The target was an AraC family transcriptional regulator from Bacteroidaceae, possibly a single domain of the full protein. Its binding site comprised a β-strand edge, the adjoining sheet, a helix near the N-terminus and the C-terminal tail.

Target sequence: MIETLPSGIRLKNLIQSQHTEILSREKNNDKFLHLYDIGAYWVAFERSACRLNGLFSKSELTLFRVPDCVEYVVMASVPADEAEVCLSEFIILHDGIYRKVRSEHSLPTGDYRHWHEMAVRSVLL

Starting design, a 63-residue minibinder: MKDYLLRLKKKRSGDNPYYVAEFSDENGNPPFRLILVFSSDKRKSRFARTVLEDLIEEYRRNQ

The predicted pose of the binder on its target:
Amino acid sequence: MIETLPSGIRLKNLIQSQHTEILSREKNNDKFLHLYDIGAYWVAFERSACRLNGLFSKSELTLFRVPDCVEYVVMASVPADEAEVCLSEFIILHDGIYRKVRSEHSLPTGDYRHWHEMAVRSVLL
Amino acid sequence: MKDYLLRLKKKRSGDNPYYVAEFSDENGNPPFRLILVFSSDKRKSRFARTVLEDLIEEYRRNQ
């Protein structure tokens, strides 16, 4: 797709068309950082958002919901130029806007659930 | 303005307000409804506010 679409439009289109697949990738995600290049930013969701936030302390956390989901989804974003500098050599799969990086760190479910709760609180509070 | 409704709601949790952005068609029936929640602190919500601005601009351009 052409690079001139604003990041917000790209994000809306990504979530609208792929939120089920995105969340499926995160469900038992013990090994990967799933990234989506939306132009000015790369974004990650849930467990991948936790990993991205750990790598970039200045990454921004945002919450979203779709109407049929009661829980907040945590999204992390990093400026694309920063993500490219730090992560591009570690990408093991590149498919359109999707980038996959192998994670070196375990993320036990208890630690992730605690992080998720704190992340939600940090946005809401 | 006519085919795309943006609702921005300021909410409060203790002393820290936050914002909910909701997008739906003029009848309140989405082809898509996205609820975004982000911090009222501009330094913690730069990305989210950029997203909101982009969506508002797209709506305006499609009038």

All structures and binding changes described here were computational predictions, not experimental observations.

In the starting design, the binder's third strand paired with the target strand at Leu63 and Arg65, its helix lay against the target's N-terminal helix and sheet, and its Asn16 and Tyr18 met the tail. Every substitution was made in the binder, and each mutant was built on and compared with the working design, the best obtained up to that point.

## Mutant 1

Y4F + P31S + L34E + K44Q was predicted to weaken binding. Leu34, on the pairing strand, had packed against target Ile15 and Phe64, whereas glutamate only grazed Phe64 and Arg65. The other three positions made little contact before or after. A charge probably suited this hydrophobic patch poorly, although L34E was not tested alone.

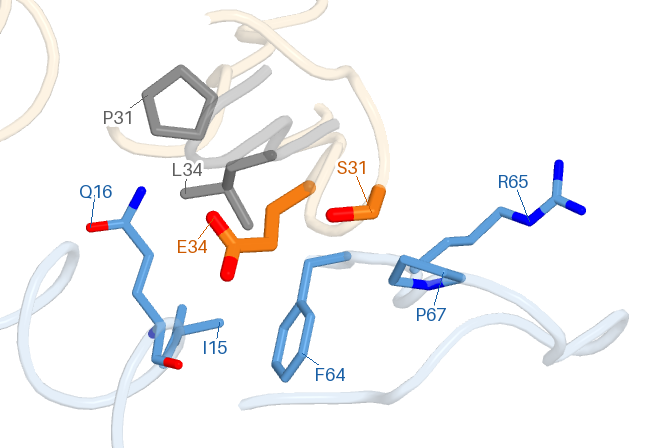
L34E and P31S near target Ile15, Phe64, Arg65 and Pro67, with old side chains in gray, new ones in orange and target residues in blue. Here and below, any dashes link polar atoms that lie close in one sampled model; the text follows the consensus of the predictions, so the two can differ.

## Mutant 2

With N16L + F32K + L36I + R46K in place, modelled binding was weaker than for the working design. Leu16 lacked the asparagine's hydrogen bond to the target Leu125 backbone. Lys32 rested on target Pro67, giving up the phenylalanine's contacts with Ile15, Gln16 and Val66. Ile36 remained peripheral, and the backbone hydrogen bond at position 46 moved from target Glu60 to Tyr41. Any of these changes could have contributed.

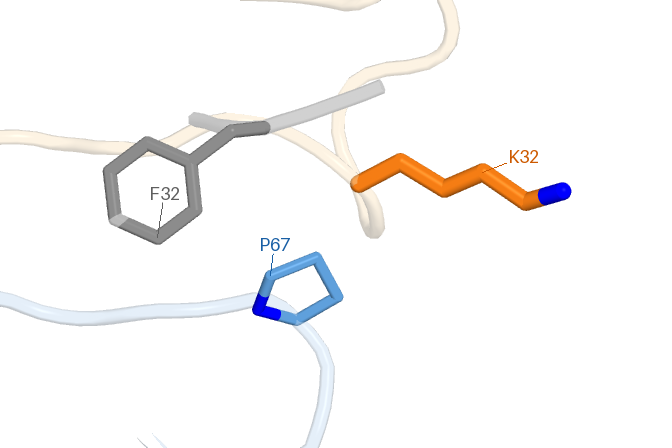
F32K beside target Pro67, with the old binder laid onto the new pose.

## Mutant 3

For predicted binding, V37Y was neutral and was not retained. Tyrosine preserved the strand pairing with target Leu63 and the packing on Leu63 and Tyr72, and also reached Arg65 and Leu124. The site evidently had room for a ring, but the wider contact brought no clear benefit.

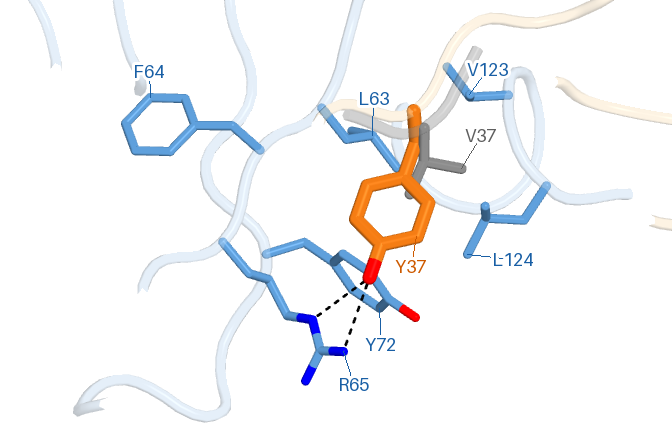
V37Y among target Leu63, Arg65, Tyr72 and Leu124.

## Mutant 4

After F47H, the binder showed parity in computed affinity with the working design, which was kept. Phe47, on the helix, had occupied a largely hydrophobic pocket including target Leu11, Ile38, Tyr41, Val43 and Met75. Histidine packed only on Tyr41 and Ser77 but hydrogen-bonded to Ser77, perhaps offsetting the lost packing. The backbone bond to target Glu60 persisted.

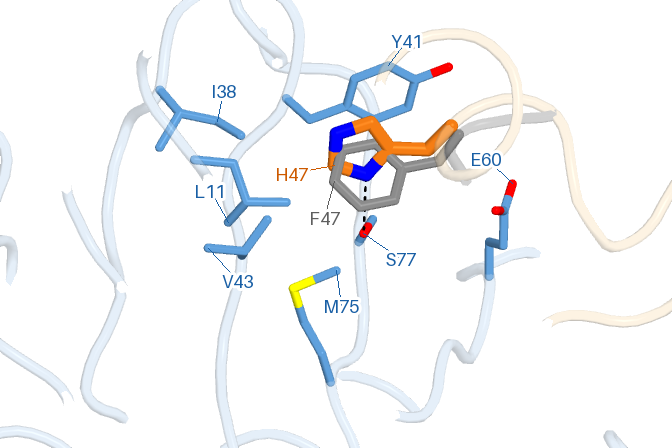
F47H with target Leu11, Ile38, Tyr41, Met75 and Ser77.

## Mutant 5

The model suggested that D41N left affinity lower than before. Neither residue at this loop position made steady contact with the target. Nearby, binder Ala48 lost its backbone hydrogen bond to target Glu60, and Phe47 traded packing on Ile38 for a backbone bond to Tyr41, so the effect may have been indirect.

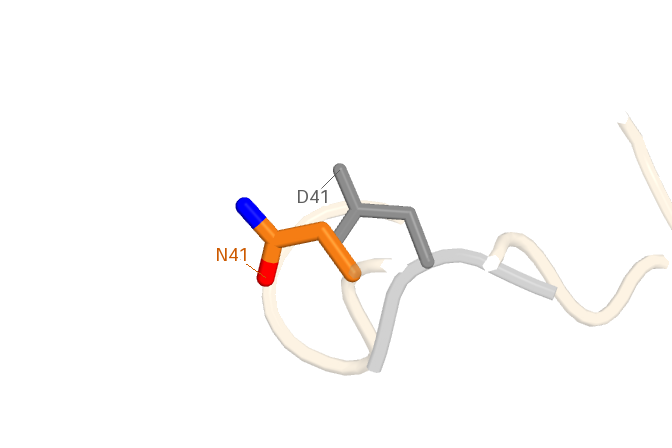
D41N, with the old binder laid onto the new pose and no target residue close enough to draw.

## Mutant 6

I35L + L36Q + F38L + D54G greatly weakened predicted binding, and the complex could not be modelled reliably. Ile35 had paired with target Arg65, Leu36 and Phe38 had lightly touched the target, and Asp54 had hydrogen-bonded to the backbone of target Ser7 and Gly8. The strand and helix contacts may both have been disturbed.

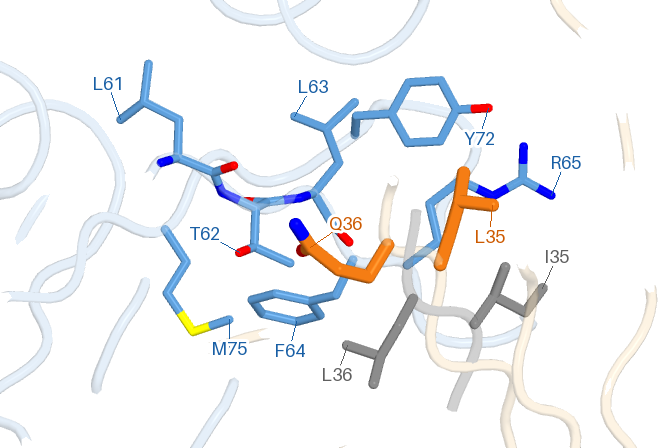
I35L and L36Q beside target Thr62, Leu63, Phe64 and Arg65, with the mutant laid onto the earlier pose.

## Mutant 7

With D25E + V37Y + F47H + V51M in place, predicted binding was stronger, and this mutant became the working design. Glu25, on the second strand, formed a salt bridge with target Lys12 and a hydrogen bond with Gln16, where the shorter aspartate had made no steady contact. Tyr37 spread onto target Phe64, Arg65 and Leu124, and His47 bonded to the side chain and backbone of Ser77. Met51 added target Ser7 and Tyr41 to the valine's contacts with Gly8 and Leu11. V37Y and F47H had each been neutral alone, and the gain could not be assigned to one substitution.

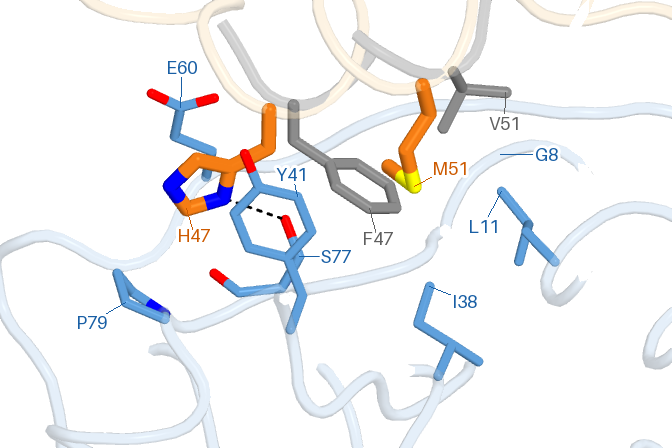
F47H and V51M with target Gly8, Leu11, Tyr41, Glu60 and Ser77.

## Mutant 8

M51L was neutral for modelled binding, so methionine stayed. Leucine retained target Ser7, Gly8 and Tyr41 and exchanged Leu11 for Ile38, apparently an even trade between similar hydrophobic side chains.

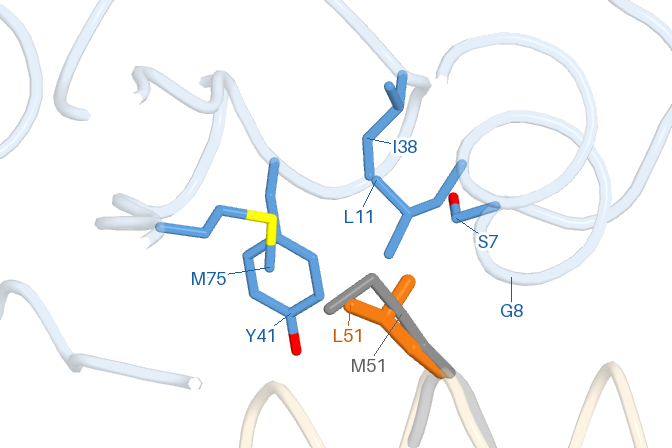
M51L among target Ser7, Gly8, Leu11, Ile38 and Tyr41.

## Mutant 9

After M51I, the binder showed a predicted gain in affinity, and the substitution was carried forward. Isoleucine touched only target Gly8 and Leu11, while neighboring binder Thr50 now packed on and hydrogen-bonded to target Tyr41. Methionine and leucine had both contacted that ring themselves, so the β-branched side chain may have left room for Thr50.

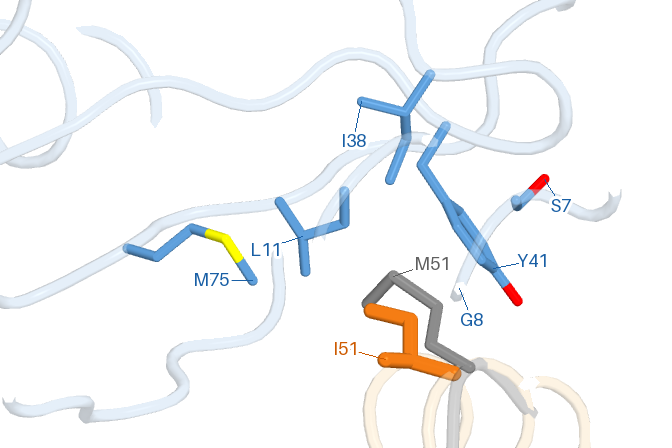
M51I among target Ser7, Gly8, Leu11 and Tyr41.

## Mutant 10

The model suggested that L36G + S45D + L55F + E58K left affinity far lower, with no dependable binding arrangement. Leu55 had packed on target Gly8 and Lys12, and Glu58 on Ile9, while Leu36 and Ser45 had been marginal. Glycine might have destabilized the pairing strand, phenylalanine crowded the target helix, or Asp45 repelled target Glu60, but these possibilities were not separated.

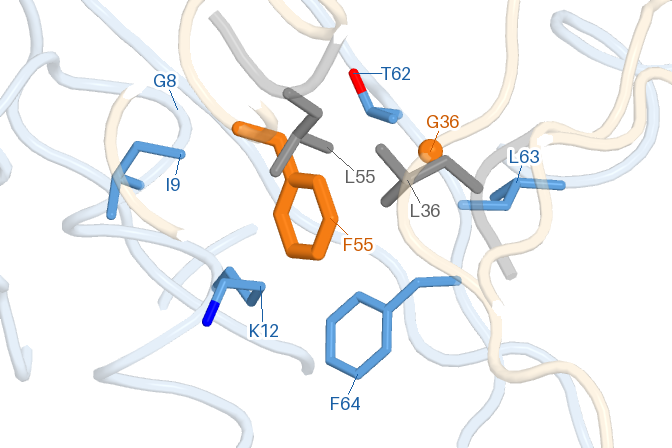
L55F and L36G near target Gly8, Lys12, Leu63 and Phe64, with the mutant laid onto the earlier pose.

## Mutant 11

D54Y was predicted to weaken binding markedly. Tyrosine packed on target Pro6 and Ser7 but lost the aspartate's hydrogen bonds to the Ser7 and Gly8 backbone, and binder Thr50 lost its bond to target Tyr41. A carboxylate suits the exposed amides at the start of a helix, and the ring probably could not replace this capping interaction.

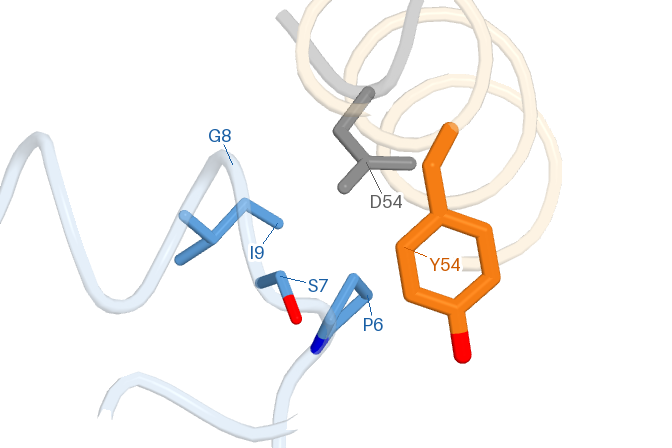
D54Y beside target Pro6, Ser7, Gly8 and Ile9.

## Mutant 12

With I35W in place, computed binding was stronger, and the mutant became the working design. The backbone pairing with target Arg65 remained, and tryptophan added packing on Arg65, Val66 and Pro67. The broad indole plausibly covered surface that isoleucine could not reach.

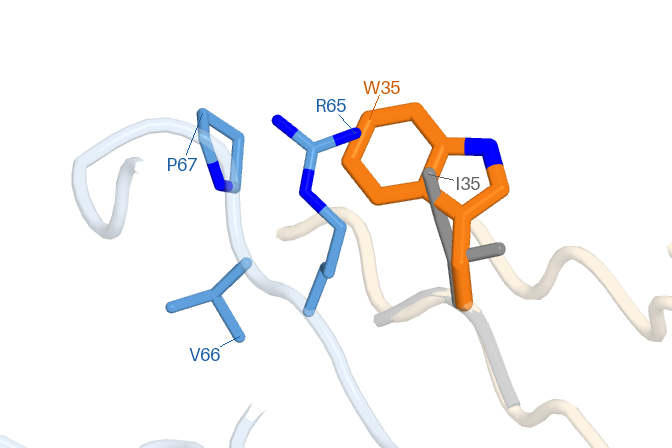
I35W against target Arg65, Val66 and Pro67.

## Mutant 13

For predicted binding, E58K was detrimental. Both side chains packed on target Ile9, but binder His47 lost its bond to the target Ser77 backbone, and Thr50 its bond to Tyr41. Charge reversal near target Lys12, which Glu58 had paired with in mutant 1, may have shifted the binder helix.

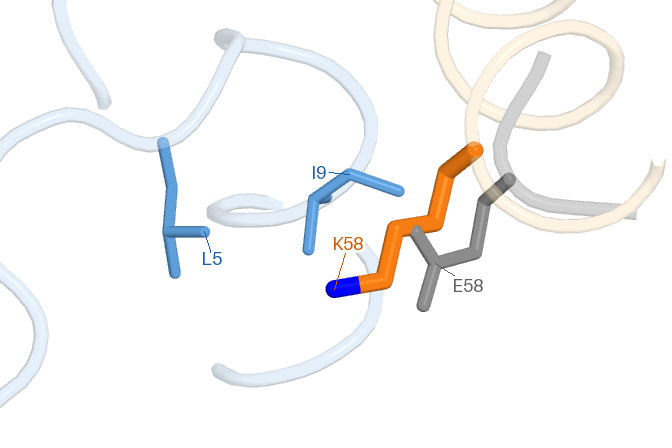
E58K near target Leu5 and Ile9.

## Mutant 14

After N16A, the binder showed a loss in modelled affinity. Alanine in this loop still packed on target Leu125 but could not hydrogen-bond to its backbone. As leucine had also done in mutant 2, it removed a polar link that seemed to help hold the tail.

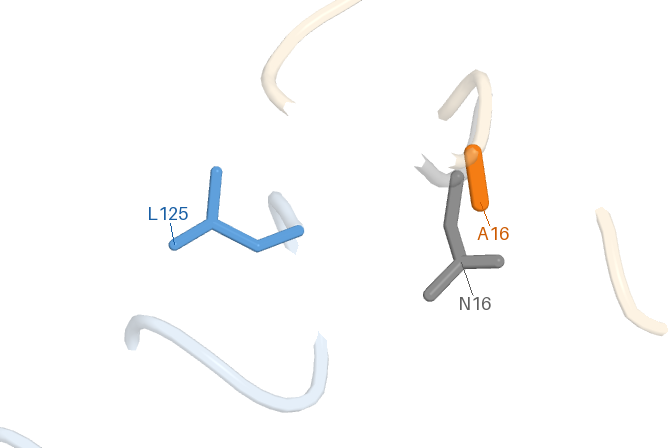
N16A beside target Leu125.

## Mutant 15

The model suggested that Y18R + R46E + A48V + D54S left affinity much lower. Arg18 kept the packing on target Leu124 and added a hydrogen bond to its backbone, and Val48 gained a backbone bond to target Glu60. However, Glu46 replaced the arginine's salt bridge to Glu60 with a like charge, and Ser54 bonded to target Gly8 but no longer to Ser7. These losses, with that of the binder's Asn16 bond to the tail, probably outweighed the gains.

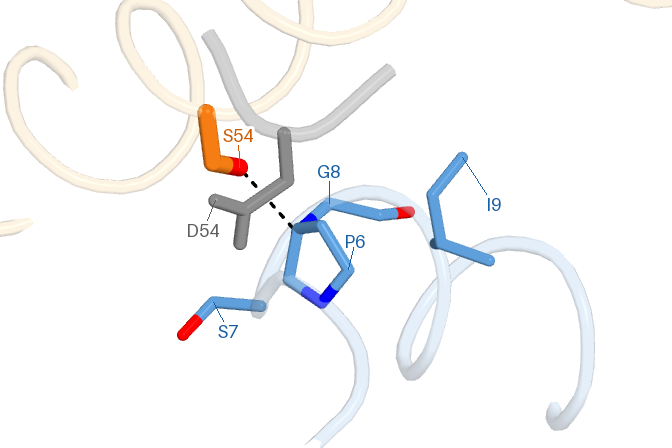
D54S beside target Pro6, Ser7, Gly8 and Ile9.

## Mutant 16

S45H sharply weakened predicted binding. Serine and histidine, early in the binder helix, each only brushed target Glu60, and binder Tyr37 lost its packing on target Phe64. The contacts did not explain so large an effect.

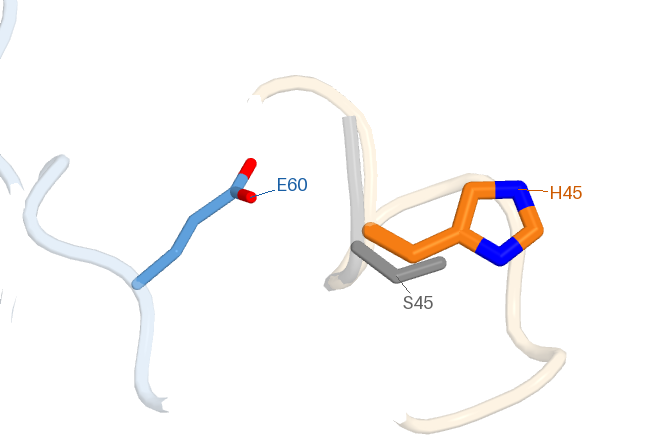
S45H near target Glu60.

## Mutant 17

With L36R + S45T + R46W + H47G in place, predicted binding was far weaker, and no reliable complex emerged. The substitutions removed the Arg46 charge that paired with target Glu60 and the His47 ring that engaged Tyr41 and Ser77. They also put a charge on the pairing strand and enlarged residue 45. Individual contributions remained unresolved.

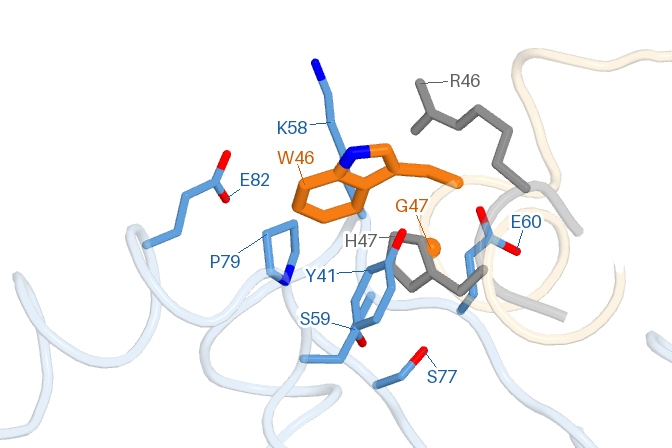
H47G and R46W near target Tyr41, Glu60, Ser77 and Pro79.

## Mutant 18

E25L was neutral for computed binding, and glutamate was kept. Leucine lost the salt bridge to target Lys12 and only skimmed Gln16. Binder Glu58 took up a salt bridge with Lys12, which may have compensated.

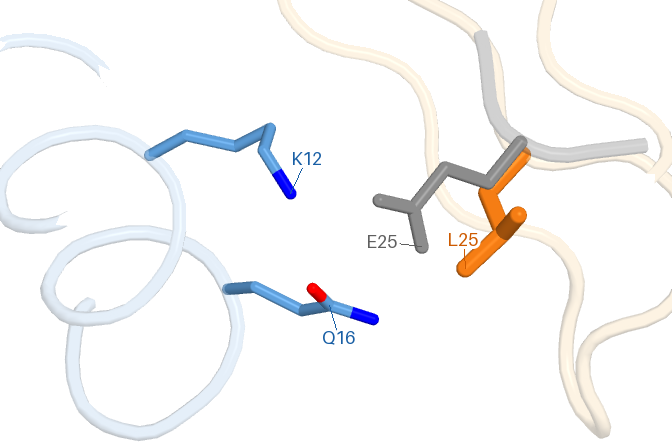
E25L near target Lys12 and Gln16.

## Mutant 19

After G14V, the binder showed a predicted loss in affinity. Gly14 had lightly touched target Leu125, and valine made no steady contact. This small difference explained little, although the loop may have needed a backbone conformation available to glycine.

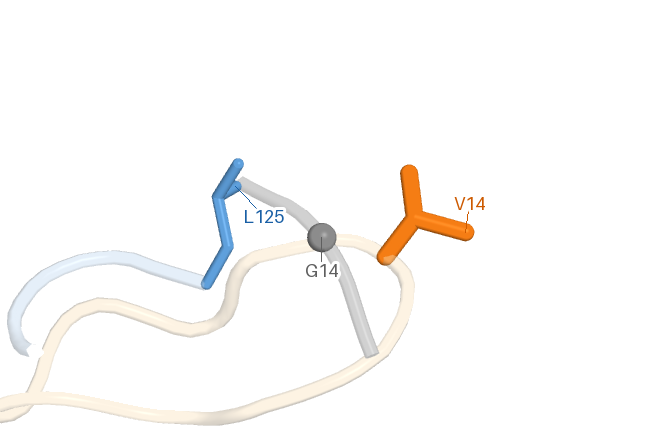
G14V near target Leu125.

## Final design and interface requirements

The best design was mutant 12, which carried D25E + I35W + V37Y + F47H + V51I relative to the start. It was predicted to bind far better than the starting design, with a confidently modelled interface.

Final sequence: MKDYLLRLKKKRSGDNPYYVAEFSEENGNPPFRLWLYFSSDKRKSRHARTILEDLIEEYRRNQ

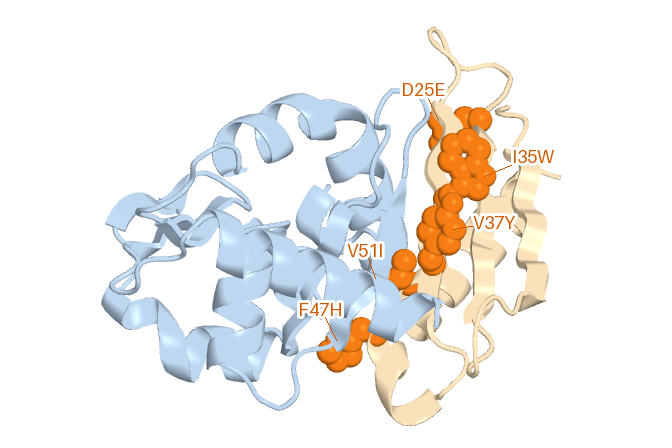
The final complex, with the target in pale blue, the binder in pale orange and side chains that differ from the start as orange spheres.

The predictions favored a binder strand paired with target Leu63 and Arg65, with tryptophan at 35 covering Arg65 to Pro67. Hydrophobic residues at binder positions 32 and 34 suited the patch around target Ile15, and position 37 accepted valine or tyrosine. On the binder helix, the favored residues were aspartate at 54 to cap the target helix, isoleucine at 51 against target Gly8 and Leu11, and a ring at 47 near Tyr41 and Ser77. Binder Arg46 complemented target Glu60, an acid at 25 or 58 could pair with target Lys12, and Asn16 held the tail by a hydrogen bond.

The predictions disfavored tyrosine at binder position 54, histidine at 45, lysine at 58, alanine at 16, and replacing the loop residues Gly14 with valine or Asp41 with asparagine. Acids at 34 or 46 and replacements of Leu36 also appeared unfavorable, but were tested only alongside other substitutions.